Client: How does a nanobody grip a surface where exposed hydrophobic side chains lie among charged ones? It has to cover the former without stranding the latter away from water. My target is a putative restriction endonuclease domain-containing protein from Bacteroidota, possibly just one domain of it.

Target sequence: MDSFELKFPDKVLDSFTEEEFYLFCQQNRDLKFERTFDKRIIIMTPSGGLIGNKGMRIGARLDAWNEQTNLGYTFDSSTGFTLPNAAVRSPDASWVAKARWEALSLAEQERFPPICPDFIIELMSPSDRLSELHKKMEEYQSNGCRLGWLIDSAKRVTYIYRSEGMIENPFNKVLDGEMVLPGFSLNLTKIF

Starting nanobody: QVQLQESGGGVVGPGGSLRLACAFSGRTVSTYVVAWFRQTPGEERDFVAAILWSRGYTSYGDFVEGRFTITRDNAKNTVNLQMNFLKPEDTADYYCAAEDHDSKDPLELYWGQGTQVTVSS

Modelled complex:
């Protein structure tokens, strides 16, 4: 289990502003939260060691590519993004194009930046339901994410999300960053 | 505004080769990512290949399987797609697209008019 919804009366949730949510998160810095577009609050539990190890290895490869190309900025699973639909989401790894990140003010960069990443990766945990993660990936896409990878290590398949639709990519086929991350490739058989 | 024009399409037998070119005019593309896409009737466009002009890093669609090579030619201001071992499944309209990765404005994707590739059995 990597997350669960905190239950509140609807009146409380409706009155909880974006600023109040940010302050709530800052007062509870040992916990990680997401917020849905309809203002429900999701608490994220710590990942198991296997998922944490694989997430770090994947993020390191993305960051190495970005350091060599200098095309943008990479972020780890602790980063909350305020999406255009007002949801606050924390993908396991993400990348924002350089011009888009640098257009944000320093203050915006220091909070939950009001931007949807151009690229995101989500790793499924054993407790996750595919249908729920599929909806989350579609949320990123509808909010401006150009390329998304949902990695299912149990089935050894990645679901690739693009404007053209979702496709399945087995682990024995190298994942490619396409136009979004030119020259980035990820061989999951060497990670899993 | 950059303008793109594709050339090199045509009809070829299975196992044959074609070389597509994407010519740029209007301004330099030194800060651009340039890509090839293809589209078959009734389907969405598929990513074929991309190249980061400044550094030469390349990306390829999974169906390419080492058969295509994207390159740039700074002197001619073109991006080329060498397509080898063509299959009937490669029959499509091929489009060149470009994106300025250094733009501060919202990303703007420029498209060419397309060139038809037919692999007939």
């Amino acid at each position: 289990m990597d997350s669960f919804e905190l239950k509140f009366p609807d009146k409380v949730l409706d009155s909880f502003t974006e600023e109040e949510f940010y302050l709530f998160c800052q007062q509870n810095r040992d916990l990680k939260f997401e917020r849905t577009f309809d203002k429900r609050i999701i608490i994220m539990t710590p990942s198991g060691g296997l998922i944490g190890n694989k997430g770090m290895r994947i993020g390191a490869r993305l960051d190495a590519w970005n350091e060599q190309t200098n095309l943008g900025y990479t972020f780890d699973s602790s980063t909350g993004f305020t999406l255009p639909n007002a949801a606050v989401r924390s993908p396991d790894a993400s990348w924002v194009a350089k011009a888009r990140w640098e257009a944000l003010s320093l203050a915006e960069q220091e909070r939950f930046p009001p931007i949807c990443p151009d690229f995101i990766i989500e790793l499924m945990s054993p407790s996750d339901r595919l249908s729920e993660l599929h909806k989350k990936m579609e949320e990123y896409q509808s909010n401006g994410c150009r390329l998304g990878w949902l990695i299912d290590s149990a089935k050894r398949v990645t679901y690739i999300y693009r404007s053209e639709g979702m496709i399945e990519n087995p682990f024995n086929k190298v994942l490619d960053g396409e136009m979004v991350l030119p020259g980035f490739s990820l061989n999951l058989t060497k990670i899993f | 505004q950059v303008q793109l024009q594709e050339s090199g399409g045509g009809v070829v037998g299975p196992g044959g080769s074609l070389r597509l070119a994407c010519a740029f005019s209007g301004r330099t593309v030194s800060t651009y990512v340039v890509a090839w896409f293809r589209q078959t009737p009734g389907e969405e466009r598929d990513f074929v290949a991309a190249i980061l002009w400044s550094r030469g890093y390349t990306s390829y669609g999974d169906f390419v399987e080492g058969r295509f090579t994207i390159t740039r030619d700074n002197a001619k201001n073109t991006v080329n797609l060498q397509m080898n071992f063509l299959k009937p499944e490669d029959t499509a309209d091929y489009y060149c697209a470009a994106e300025d990765h250094d733009s501060k404005d919202p990303l703007e994707l420029y498209w060419g008019q397309g060139t038809q590739v037919t692999v007939s059995s």

Consultant: Every structure and binding effect I describe is computed, and none is measured. Numbering runs sequentially along each chain, without an antibody scheme.

In the starting model, binder V33, A35, F37, F47 and L109 surround target M179. Binder S59, in CDR2, hydrogen-bonds to target D176 and the backbone of E178 and G183. Binder E99, in CDR3, forms a salt bridge with target R146. Each variant is compared with the parent sequence, meaning the best design so far.

Client: Before I order S59->K, does it hurt binding?

Consultant: Yes, predicted binding suffers badly, and no reliable pose emerges. Serine's small hydroxyl sits close against the target loop. Lysine might seem to suit the acidic D176 and E178 there, but is probably too long to reproduce those hydrogen bonds.

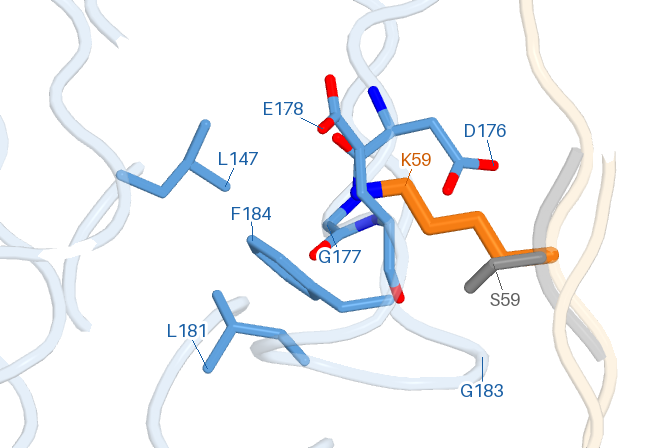
S59->K overlaid on the parent pose near target D176, E178 and G183, with the old side chain gray, the new one orange and target residues blue. Here and below, any dashes link polar atoms that lie close in one sampled model; the text follows the consensus of the predictions, so the two can differ.

Client: Any binding penalty from V33->A + E99->Y?

Consultant: Yes, a large predicted penalty, with no dependable placement. Both original residues touch target M179. Alanine offers less cover from CDR1, and tyrosine cannot form the salt bridge to target R146. Either loss could be responsible.

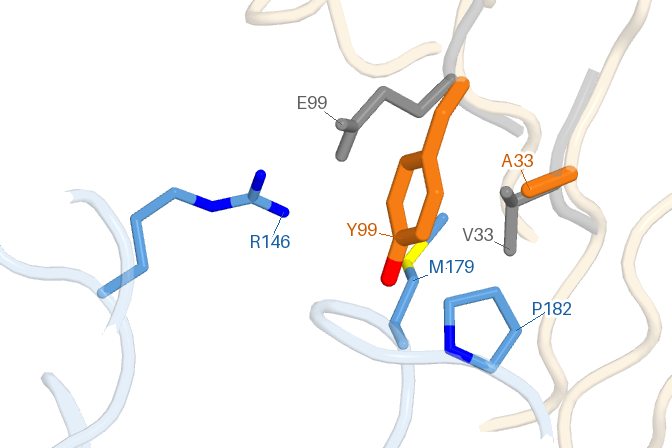
V33->A + E99->Y overlaid on the parent pose near target R146, M179 and P182.

Client: Does R55->I + S59->D outperform the parent sequence?

Consultant: No, it is predicted to fall far behind, and its pose is uncertain. In CDR2, isoleucine cannot replace arginine's hydrogen bond to the backbone of target Q68. Aspartate would also bring negative charge beside target D176 and E178, where repulsion is plausible.

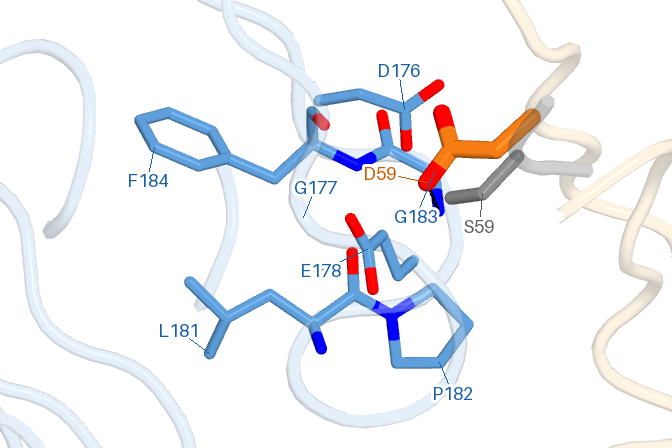
S59->D near target D176, E178 and G183.

Client: Would V33->L + A50->Q + Y57->L + S59->V hurt binding?

Consultant: Yes, severely in the prediction, which settles on no clear pose. Binder V33 and A50 both lie by target M179, where larger residues may crowd. Binder Y57 gives up the ring that rests on target T69, and valine at 59 has no hydroxyl. I cannot divide the blame among them.

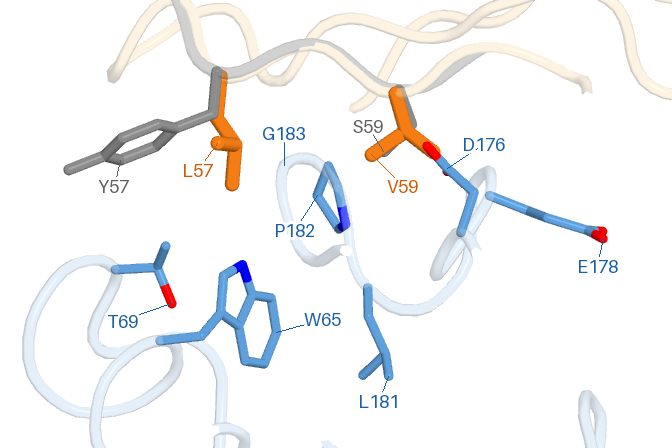
Y57->L and S59->V overlaid on the parent pose near target T69, D176 and E178.

Client: Is there a penalty for A35->S + S59->Q?

Consultant: Yes, a heavy computed one, without a trustworthy complex. Serine puts a polar group where CDR1's alanine meets the hydrophobic target M179. Glutamine can hydrogen-bond, but perhaps reaches too far to stand in for S59.

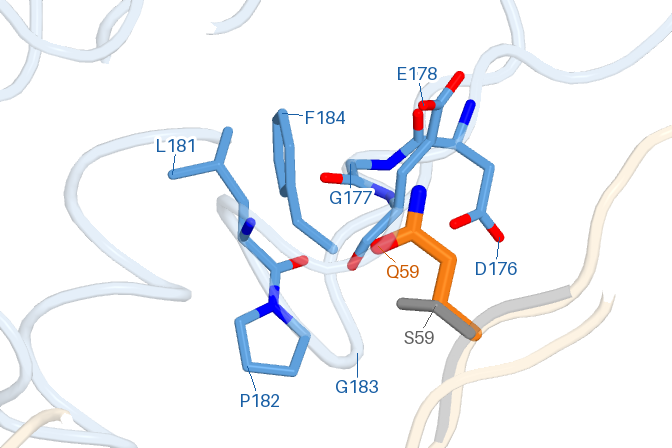
S59->Q overlaid on the parent pose near target D176, E178 and G183.

Client: Is it correct that E99->D + D102->Y beats the parent sequence?

Consultant: Incorrect; it is expected to do far worse, and the pose is unresolved. Aspartate keeps the charge at 99 but is one carbon shorter, so it may not reach target R146. Binder D102 only grazes target A99, though a bulky ring there could also disturb CDR3.

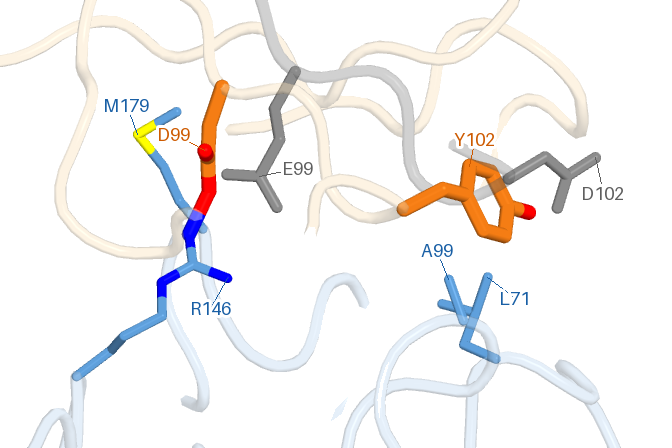
E99->D + D102->Y near target A99, R146 and M179.

Client: If I order A35->Y + L52->F, does binding suffer?

Consultant: Yes, predicted binding drops sharply, with no convincing placement. Binder A35 already meets target M179, and L52 in CDR2 fits against target L71 and P182. Aromatic rings can suit hydrophobic surfaces, but there may be no room for one or both.

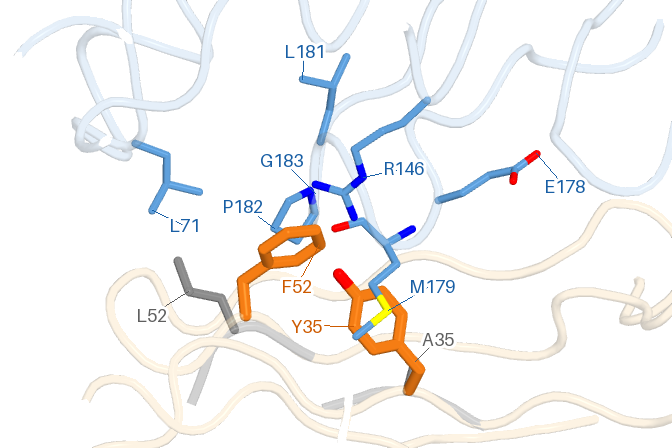
A35->Y + L52->F overlaid on the parent pose near target L71, M179 and P182.

Client: Any penalty from V29->P + R55->K + H101->T + K104->L?

Consultant: None; it is a predicted gain, and becomes the parent sequence. In CDR3, leucine at 104 settles against target A99, which lysine only brushed, and binder P106 gains contact with target R100. Threonine at 101 keeps histidine's contact with target L71. Lysine at 55 loses the hydrogen bond to target Q68, while position 29 has no lasting contact either way. Better nonpolar contact from CDR3 may explain the gain, but no mutation is isolated.

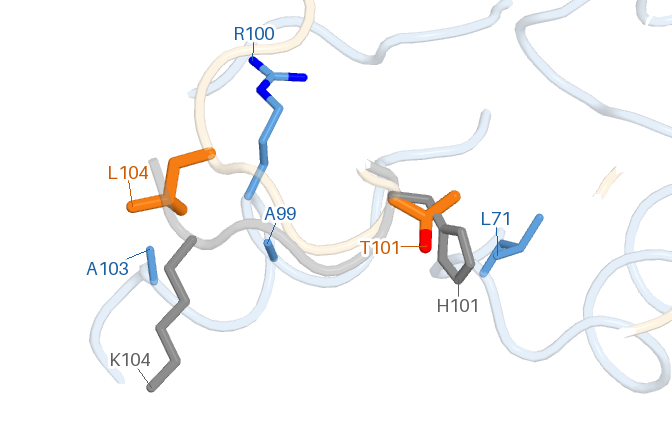
H101->T and K104->L near target L71, A99, R100 and A103.

Client: Does L52->N + L104->R outperform that new parent sequence?

Consultant: No, it underperforms greatly in the model. Binder L52 spans target T69, L71 and P182, whereas asparagine keeps only P182. Arginine at 104 moves from target A99 to A103. Binder K55 and Y57 gain hydrogen bonds, but Y60 loses its backbone bond to target D176, and T101 leaves target L71. The new polar contacts apparently do not repay those losses.

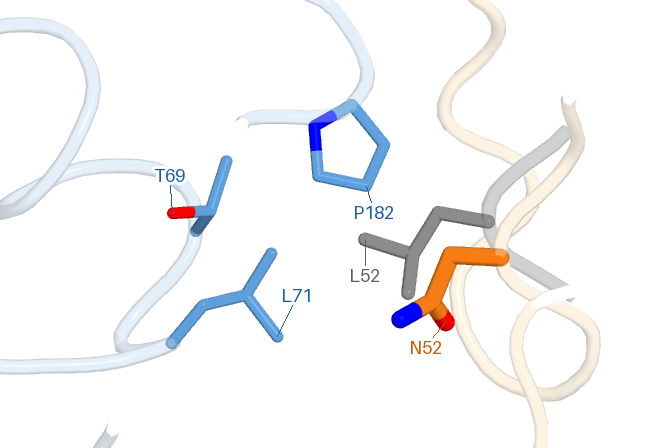
L52->N near target T69, L71 and P182.

Client: Before ordering Y57->V + S59->R + A98->V + P106->Y, should I expect weaker binding?

Consultant: Yes, much weaker by prediction, with no credible pose. Valine shortens binder 57's reach toward target T69, and arginine replaces the compact S59. In CDR3, A98 grows at the edge of target M179, and a large ring replaces the proline lying against target R100 and R146. Given S59->K, arginine is a suspect, though not the only one.

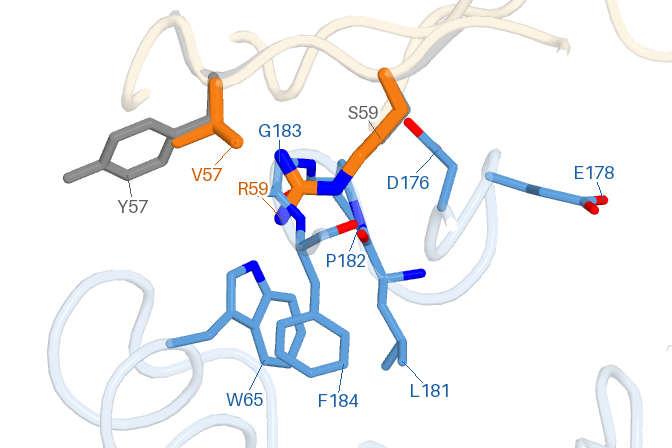
Y57->V and S59->R overlaid on the parent pose near target W65, D176 and E178.

Client: Does L107->G carry a penalty?

Consultant: No, it brings a computed gain and is carried forward. This CDR3 leucine touches target R146 in the starting design, but has no persistent contact in the parent sequence. Glycine only skims R146, so contacts explain little. It may let the loop adopt a more comfortable shape.

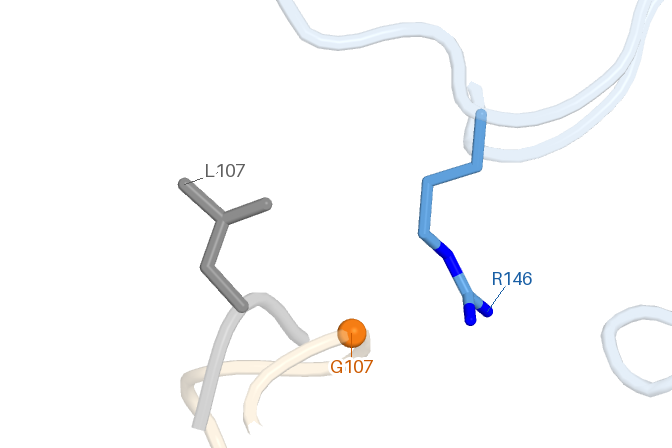
L107->G near target R146.

Client: Is L104->Y + L109->Y better than the parent sequence?

Consultant: No, it is predicted to be worse. Tyrosine at 104 touches target A103 as well as A99, and tyrosine at 109 keeps M179 while adding a hydrogen bond to target R146. The contacts do not explain the decline, which is a warning against judging by added contacts alone.

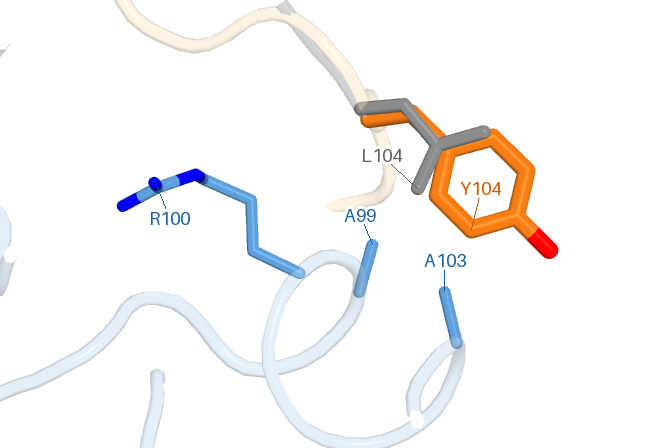
L104->Y near target A99, R100 and A103.

Client: Would ordering D105->R cost me any binding?

Consultant: No, it is essentially neutral in the prediction, and the parent sequence stays. Neither side chain keeps a hold on the target from this CDR3 position, which probably explains why reversing the charge matters so little.

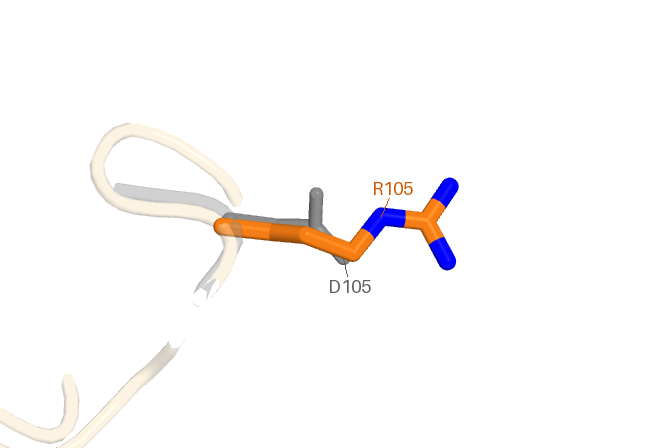
D105->R, with no target residue near enough to draw.

Client: Any penalty from S59->L?

Consultant: Yes, a large predicted one. Leucine cannot make serine's hydrogen bonds, and lands on target T69 as the pose shifts. Binder F47 leaves target E178 and M179, and L52 leaves P182. New contacts, including a salt bridge from binder E44 to target R162, do not compensate. This suggests that S59 helps position the whole nanobody.

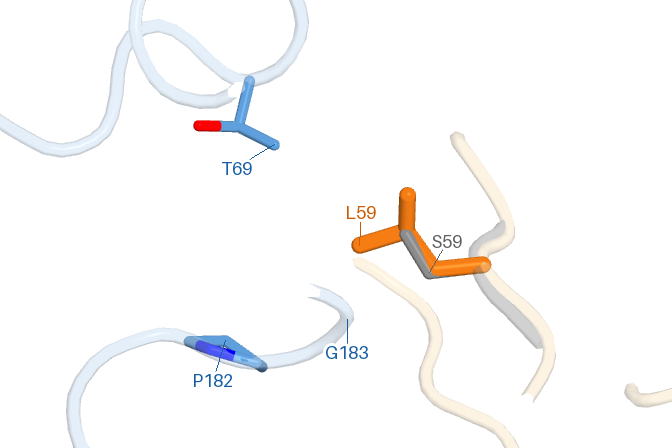
S59->L near target T69, P182 and G183, with the parent binder overlaid on the new pose.

Client: Does D102->R + D105->R outperform the parent sequence?

Consultant: Yes, it does in the model, and both mutations are kept. Position 102 still only grazes target A99, and 105 remains free. The added contact is elsewhere, a backbone hydrogen bond from binder framework D62 to target K173. Since D105->R alone is neutral, the gain seems to need D102->R, by itself or in combination. Overall charge or loop shape might contribute, but local contacts offer no explanation.

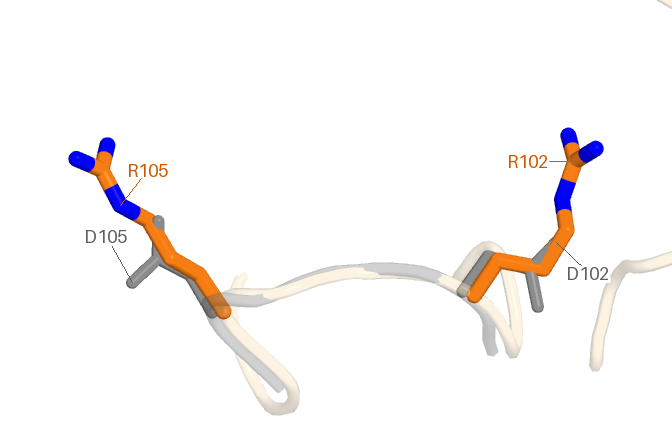
D102->R + D105->R, with no target residue near enough to draw.

Client: Before L104->I goes on the order sheet, does it hurt?

Consultant: No, predicted binding is about the same, so leucine stays. Isoleucine keeps the contact with target A99 and also touches R100. The two side chains are alike in size and hydrophobicity, and this helical surface seems to accept either.

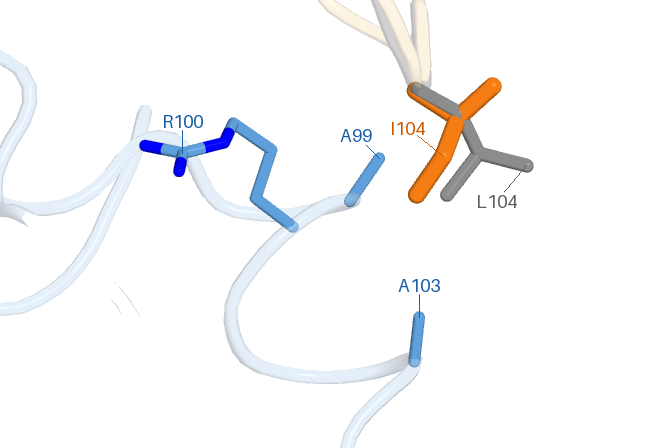
L104->I near target A99, R100 and A103.

Client: Which design is best overall?

Consultant: The one carrying V29->P + R55->K + H101->T + D102->R + K104->L + D105->R + L107->G. It is predicted to bind far better than the start, with a confidently modelled interface.

Its sequence is: QVQLQESGGGVVGPGGSLRLACAFSGRTPSTYVVAWFRQTPGEERDFVAAILWSKGYTSYGDFVEGRFTITRDNAKNTVNLQMNFLKPEDTADYYCAAEDTRSLRPGELYWGQGTQVTVSS

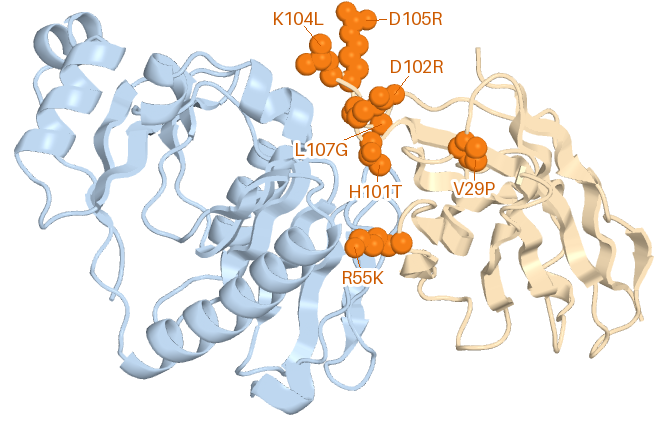
The whole final complex, with the target pale blue, the binder pale orange and side chains that differ from the start as orange spheres.

Client: So what does this target want from a binder?

Consultant: The predictions favor a close hydrophobic enclosure for target M179, supplied by binder V33, A35, F37, F47, A50 and L109, with L52 covering target T69, L71 and P182. They favor a small hydroxyl at binder 59 for target D176 and the nearby backbone, since every variant replacing that serine fares far worse. They also favor keeping binder E99 paired with target R146, although that evidence comes from combined mutations.

The modelled gains all involve CDR3. The favored loop has leucine or isoleucine at 104 against target A99, proline at 106 against target R100 and R146, glycine at 107, and arginines at 102 and 105 together. The predictions discourage bulk or charge at 59 and, more tentatively, aromatic replacements around target M179 or a polar residue at binder 52.